The target is the small subunit of a bacterial benzoate 1,2-dioxygenase.

Target sequence: MAIDIQLLAQVADCLLEEAACLDQRRWDDWLALYEDDCVFWLPAWDDDDVLNEDPDTQLSLIYLEGKPRLEERIWRIRSGLSSSLLRMPRVTHLVTNVRLAGARDGCQLVSANFQTDAFKHDEKRVDFFFGTYRYALRRRAEGFGIVHKKVVINNDIIPRQLDVFSV

Starting binder: GEEEKRRRLRELRGDLVEYVREYRAKNPRPITAKDIVDFMRENYGDVISESELDIIYDVFSNSKFLPFSDPEDIYENIIRLLEKQ

Predicted structure:
């Protein structure tokens, strides 16, 4: 079986660059990875261990439709107006198991696993989040843009702070 | 009309965020779906129907979401639920 190694490397680089932007608090670079019509989505689990997969009728932990919503979220983070916490944790993303997952609607589909560790120095607390990514990436003249990022958090006991930098 | 409802729902954002923040500052018990729905009925019952409030109540009552969720995310879920009805 032959996999497209060049394509795999290119999509992995996109995912790893996103993680680096968040870890390094490079907010403008992070936003530049997203398409204007993007979706950023964390579905919630229900009580019966069933994932809520209809954001129009079911609860989502985070659901941001359109790049302006991501821009507003970053603005709140930069200004300290996030209602969850005023201080930014020290964050590290671990992204693994990147796989090509086909194509749909002109987008390359990609799956991955992740873990994000977040250290709140002022509270001496480590929060961590782990689960899976599903991306739809649109090819650009240079690299890829993110059209859709779906994040399923397997440890859905959400501590006090969950935001775009947590995943 | 529909334009007036959209305007009122944009105003709900600030009101809801302040309500949740004030509640959490004053109360040891977690805010509940009933607390949210009662607030919305009291302040926005002229533009949000009882059937819409029932949907919000049902979605939020069996969830680990409310005790620790960002008030902005509470609002975003409410708006999406209302707009898709």
């Amino acid at each position: 079986m032959a996999i497209d190694i060049q394509l795999l490397a290119q999509v992995a680089d996109c995912l790893l660059e996103e993680a680096a932007c968040l870890d390094q608090r490079r907010w403008d670079d992070w936003l530049a990875l997203y398409e204007d019509d993007c979706v950023f989505w964390l579905p919630a689990w229900d009580d019966d261990d069933v994932l809520n997969e209809d954001p129009d009728t079911q609860l989502s932990l985070i659901y941001l439709e359109g790049k302006p919503r991501l821009e507003e979220r970053i603005w709140r983070i930069r200004s300290g107006l996030s209602s969850s916490l005023l201080r930014m944790p020290r964050v590290t993303h671990l992204v693994t198991n990147v796989r090509l997952a086909g194509a749909r609607d002109g987008c390359q589909l990609v799956s991955a696993n992740f873990q994000t560790d977040a250290f709140k120095h002022d509270e001496k607390r480590v929060d961590f989040f782990f689960g899976t990514y599903r991306y739809a990436l649109r090819r650009r003249a240079e690299g890829f843009g993110i059209v859709h990022k779906k994040v399923v958090i397997n440890n859905d006991i959400i501590p006090r702070q969950l935001d775009v930098f947590s995943v | 009309g529909e334009e007036e409802k959209r305007r009122r729902l944009r105003e709900l954002r600030g009101d809801l965020v302040e309500y949740v923040r004030e509640y959490r500052a004053k109360n040891p018990r977690p805010i509940t779906a009933k607390d949210i729905v009662d607030f919305m009925r009291e302040n926005y019952g002229d533009v949000i129907s009882e059937s819409e409030l029932d949907i919000i109540y049902d979605v939020f009552s069996n969830s680990k979401f409310l005790p620790f969720s960002d008030p902005e995310d509470i609002y975003e879920n409410i708006i999406r639920l209302l707009e898709k009805q």

All structures and changes in binding described here are computational predictions, and none has been confirmed by measurement.

Trial 1 applies V59F+R80I to the starting binder. V59, in helix 3, rests on target L59, while R80, in helix 4, lies against target P55 and Y63 and hydrogen-bonds to the P55 backbone. The pair is predicted to impair binding and is dropped. No reliable pose emerges. Isoleucine cannot make arginine's hydrogen bond, but either edit could be responsible.

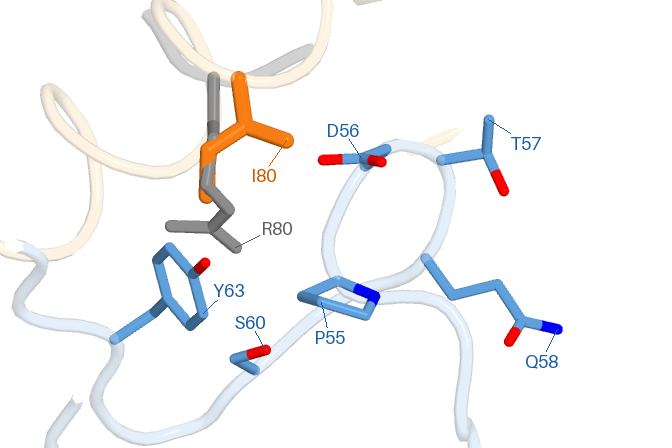
R80I near target P55, D56 and Y63, with the old side chain gray, the new one orange and target residues blue. Dashes in these pictures mark polar contacts in a single prediction; a bond that most other predictions lack is treated as absent in the text.

Trial 2 makes F65Q in the binder loop between helices 3 and 4, where phenylalanine touches target L59 and L61. The edit is predicted to improve binding, and this variant becomes the working design. Q65 fits against target A44, W45, L61, D156 and I158 and hydrogen-bonds to the backbones of W45 and N155. Binder S63 and K64 also gain bonds to the W45 backbone. The amide probably anchors the loop by pairing with main-chain groups, which a phenyl ring cannot do.

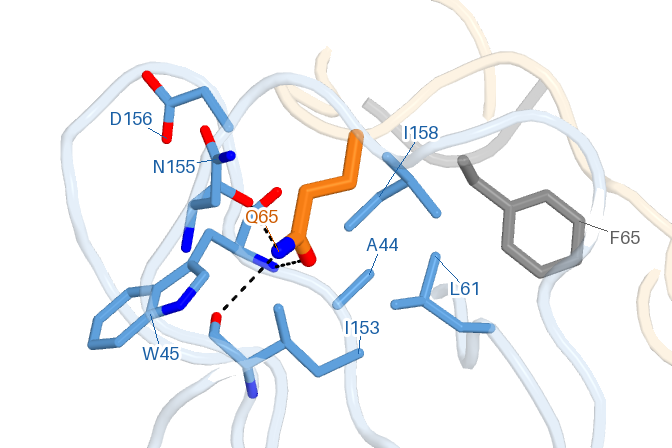
F65Q among target W45, L61, N155 and D156, with the old binder laid onto the new pose.

Trial 3 tries Q65Y+R80H. Q65 holds the target backbone at W45 and N155, and R80 bonds to that of P55 while touching Y63. By the model, the variant is less likely to bind, so neither edit is kept. H80 retains arginine's contacts and adds a hydrogen bond to target D56. Y65 packs much as glutamine does, but trades its backbone bonds for a bond to target D156, and binder S63 and K64 lose their bonds to W45. A looser loop may be the cost, though the edits are not separated here.

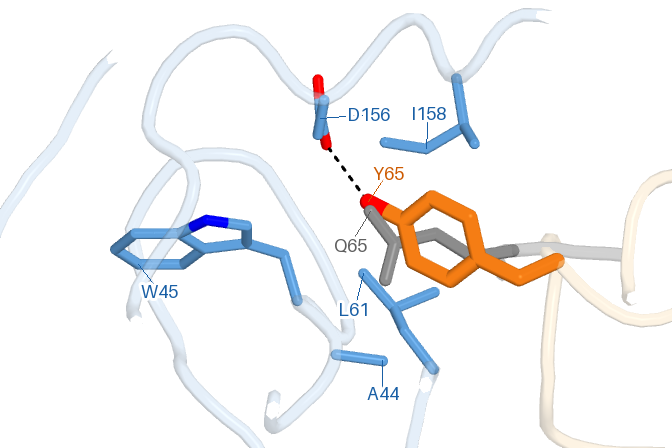
Q65Y beside target W45, L61, D156 and I158, with the old binder laid onto the new pose.

Trial 4 is R80Y alone, replacing the arginine that reaches target P55 and Y63. This is expected to reduce affinity, and R80 stays. The variant cannot be placed with confidence, but a rigid, neutral ring may be a poor substitute for a flexible, positive side chain near acidic target residues.

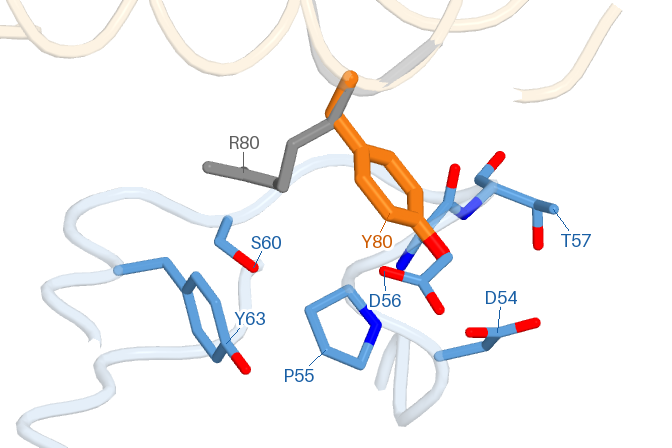
R80Y near target P55, D56 and Y63, with the variant laid onto the earlier design's pose.

In trial 5, F68Y adds a hydroxyl to a loop residue lying on target L59 and L61. It is predicted to boost binding greatly and joins the working design. Y68 now sits on target I157 and I158, and binder L66 takes up contact with L59, although K64 loses its contacts with target W45 and D46. The more polar ring seems to favor a loop arrangement that covers both hydrophobic patches. No hydrogen bond from the hydroxyl is seen.

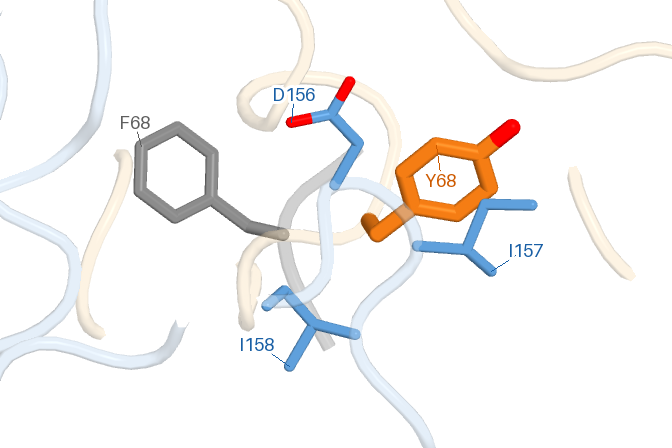
F68Y with target D156, I157 and I158, the old binder laid onto the new pose.

Trial 6 combines R24F+N77L. R24, in helix 1, is near the like-charged target R160. N77, in helix 4, touches target L59 and hydrogen-bonds to the S60 backbone. Predicted binding is severely impaired, and both edits are discarded. There is no dependable pose to inspect. Leucine's inability to bond to S60 is a plausible cause, but R24F may contribute.

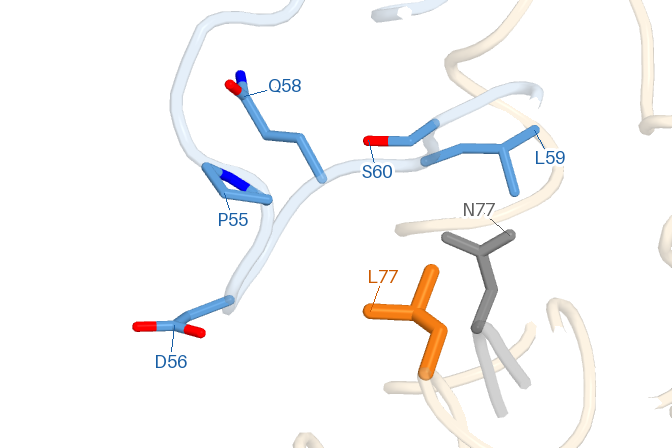
N77L near target Q58, L59 and S60.

Trial 7, P71T, changes a proline at the start of helix 4 that only grazes target S83. The model finds this variant far less likely to bind, so P71 remains. T71 hydrogen-bonds to S83, while binder E72 loses its salt bridge to target R76. These small changes hardly explain so large an effect; proline may help by fixing the shape where loop meets helix.

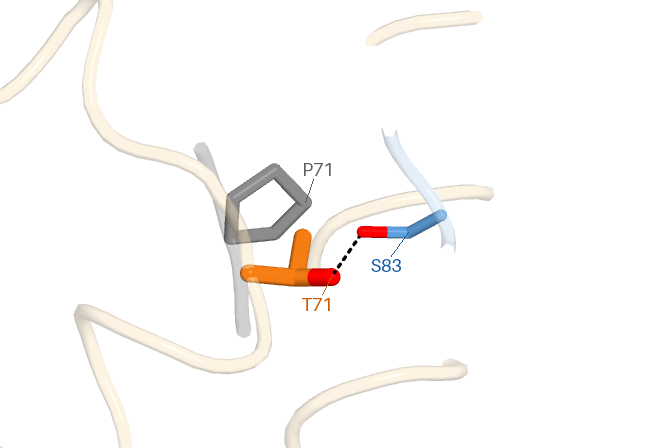
P71T beside target S83.

Trial 8 shortens two helix 4 side chains with E72D+L81V. Binder E72 touches target S83 and forms a salt bridge with R76, and L81 leans on target T57. Predicted binding is about the same, and the working design is unchanged. D72 keeps the bridge and adds hydrogen bonds to S83, whereas V81 leaves T57 and just brushes D56. Both edits may be tolerated, or their effects may cancel.

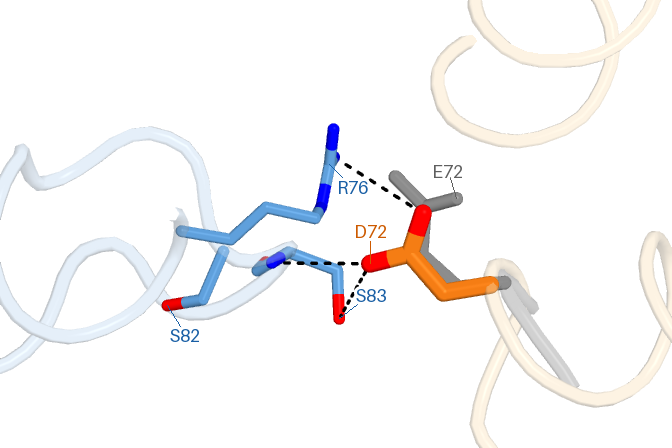
E72D with target R76, S82 and S83.

Trial 9 puts S61Y into helix 3, where serine makes only glancing contact with target D47. A large reduction in affinity is expected, and the edit is left out. The model settles on no trustworthy pose, so contacts offer no explanation. Perhaps the bulky ring disturbs the binder's adjoining loop.

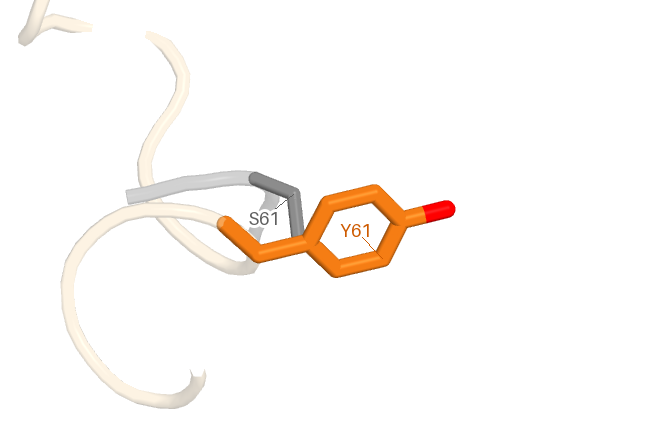
S61Y, with no target residue close enough to be drawn.

Trial 10 introduces I55Y+S69I. I55, in helix 3, has no lasting contact with the target, and loop residue S69 scarcely reaches target L61. Together the edits are predicted to improve binding greatly, and both are carried forward. I69 packs against target L59 and L61, while Y55 only skims D56 and T57. Binder R80 gains salt bridges to target D56 and E65 and a hydrogen bond to Y63, though binder E72 loses its bridge to R76. Covering the leucines with a hydrophobic side chain is a likely benefit, but neither edit can be credited alone.

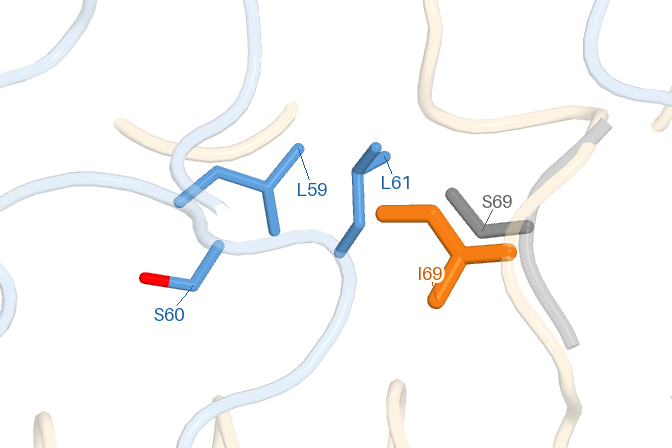
S69I beside target L59, S60 and L61.

Trial 11, Y68I+I69Y, swaps the tyrosine on target I157 and I158 with the isoleucine on target L59 and L61. The swap is predicted to diminish binding sharply and is not adopted. I68 makes only faint contact around L59 to L61, and Y69 turns to target P159 and R160. Binder K64 loses target D156, and Q65 loses its bond to N155. With composition unchanged, the result suggests that each patch needs its partner at a particular place in the loop.

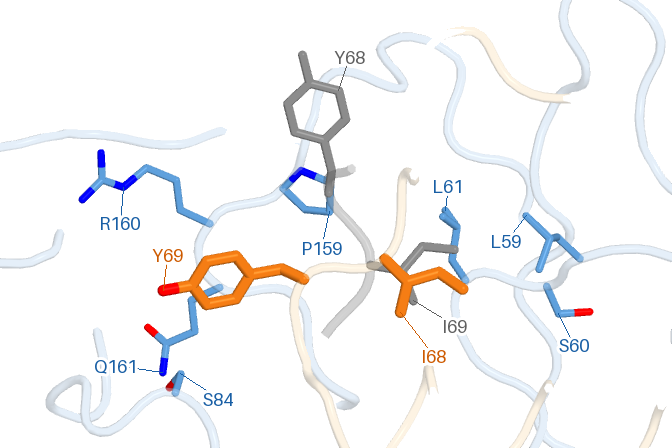
Y68I+I69Y with target L59, L61, P159 and R160.

Trial 12 makes I36V in helix 2, at a position with no consistent target contact. Affinity is expected to stay about level, and the working design keeps I36. Valine does not engage the target either, so the missing methyl group presumably matters little.

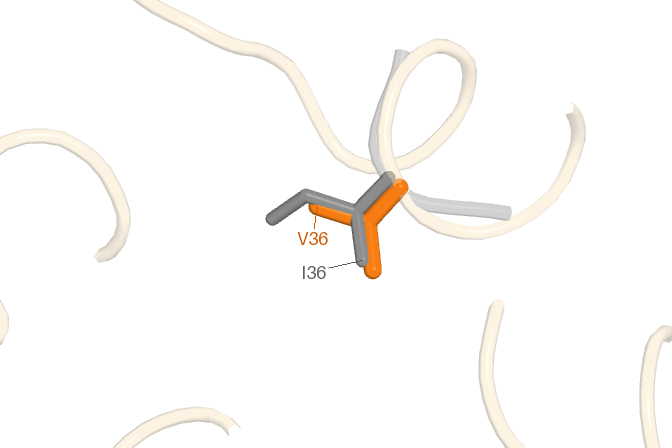
I36V, with no target residue within drawing distance.

Trial 13 pairs E72Q+N77L. Binder E72 lies against target R76, and N77 touches target L59 while bonding to the S60 backbone. The variant is much less likely to bind, by the model, and is set aside. Q72 hydrogen-bonds to target E72 and R76. L77 contacts target T57 and L59 but has no bond to S60; binder D73 also loses target I62, and R80 its bond to Y63. Suspicion falls on N77L, shared with trial 6, although neither trial isolates it.

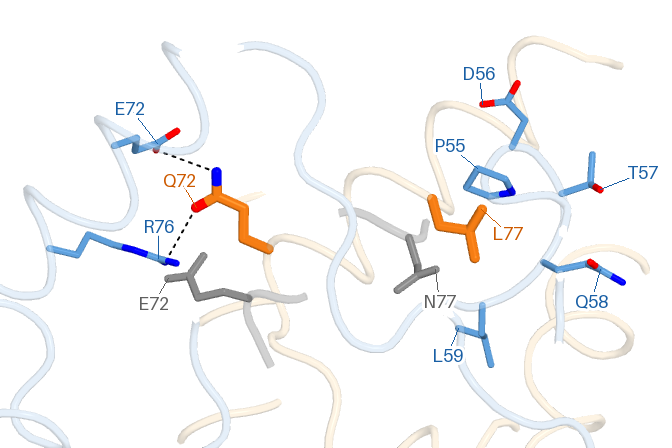
E72Q+N77L with target T57, L59, E72 and R76.

Trial 14 tests Q65Y by itself, replacing the glutamine bonded to the target backbone at W45 and N155. It is predicted to impair binding, so Q65 is retained. Y65 still touches target W45, L61, D156 and I158, but again exchanges the backbone bonds for a bond to D156. Binder L66 slips off target L59, and Y68 off I157. Since both phenylalanine and tyrosine trail glutamine here, its backbone bonding probably matters more than bulk.

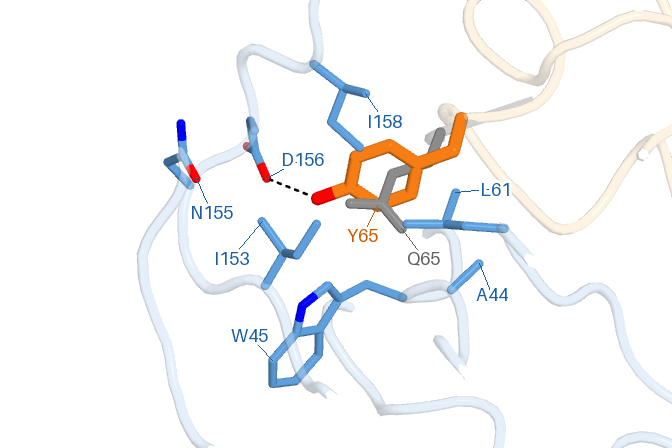
Q65Y among target W45, L61, N155, D156 and I158.

Trial 15 makes D73E+N77D in helix 4. D73 touches target I62 and forms a salt bridge with R73, while N77 meets target L59 and the S60 backbone. The edits are expected to reduce affinity greatly, and neither is kept. No convincing pose is found. Aspartate lacks asparagine's hydrogen-bond donor, and the longer glutamate could misplace the salt bridge, so either might be at fault.

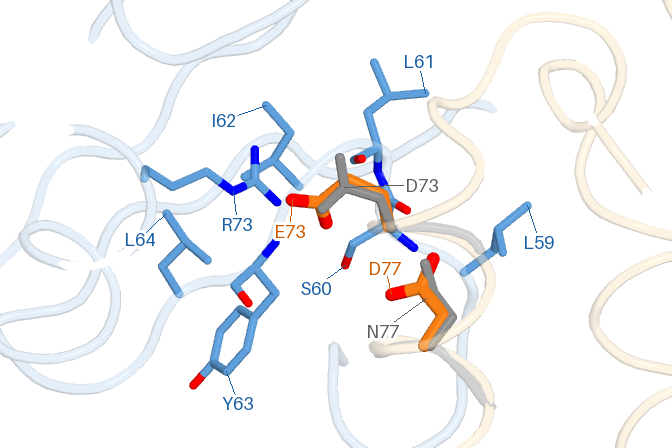
D73E+N77D near target L59, S60, I62 and R73, with the variant laid onto the earlier design's pose.

Trial 16 is N77Y, changing only the asparagine that sits at target L59 and S60. Binding is predicted to diminish steeply, and N77 stays. Y77 packs against both residues and hydrogen-bonds to target P55, Q58 and S60. Along helix 4, however, D73 loses target I62, R80 its bond to Y63, and L81 its contact with T57. The large ring probably props the helix away from the target, outweighing its own new contacts.

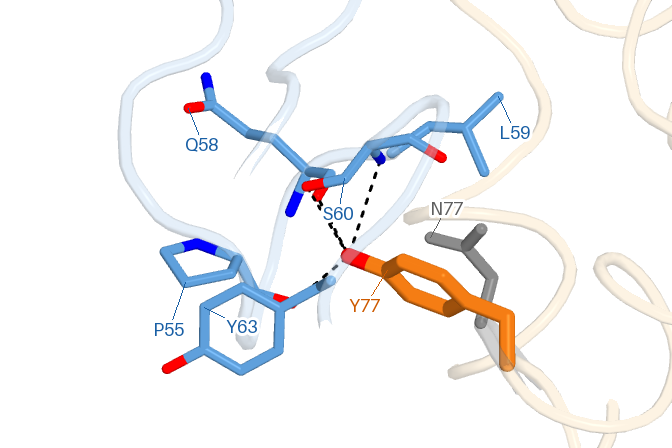
N77Y among target P55, Q58, L59, S60 and Y63.

The best design overall is that of trial 10, which carries I55Y+F65Q+F68Y+S69I and is predicted to bind far better than the starting binder.

Final binder: GEEEKRRRLRELRGDLVEYVREYRAKNPRPITAKDIVDFMRENYGDVISESELDYIYDVFSNSKQLPYIDPEDIYENIIRLLEKQ

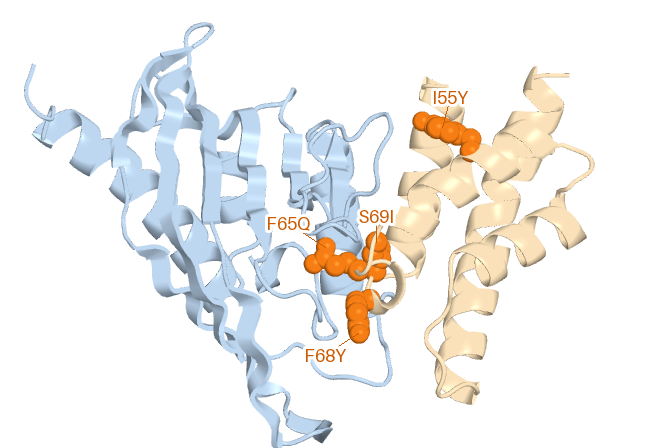
The whole final complex, with the target pale blue, the binder pale orange and side chains that differ from the start as orange spheres.

The predictions favor a binder whose loop combines backbone hydrogen bonds with hydrophobic cover. That means glutamine at binder position 65 for the main chain of target W45 and N155, and tyrosine at 68 for target I157 and I158. Isoleucine at 69 covers target L59 and L61, though its benefit is seen only together with Y55. Binder V59, F60 and L66 complete the nonpolar cluster around target L59.

Along helix 4, the favored side chains are mostly polar: a compact asparagine at 77 for the target S60 backbone, arginine at 80 for target D56, Y63 and E65, and, in the best design, acidic D73 and E76 facing target R73 and R69. The predictions also favor keeping binder S61 and P71, little as they touch the target. They argue against aromatic rings at 65, tyrosine at 61, 77 or 80, and exchanging residues 68 and 69. Extra contacts at one position are a poor bargain in these models when they unseat the neighboring residues.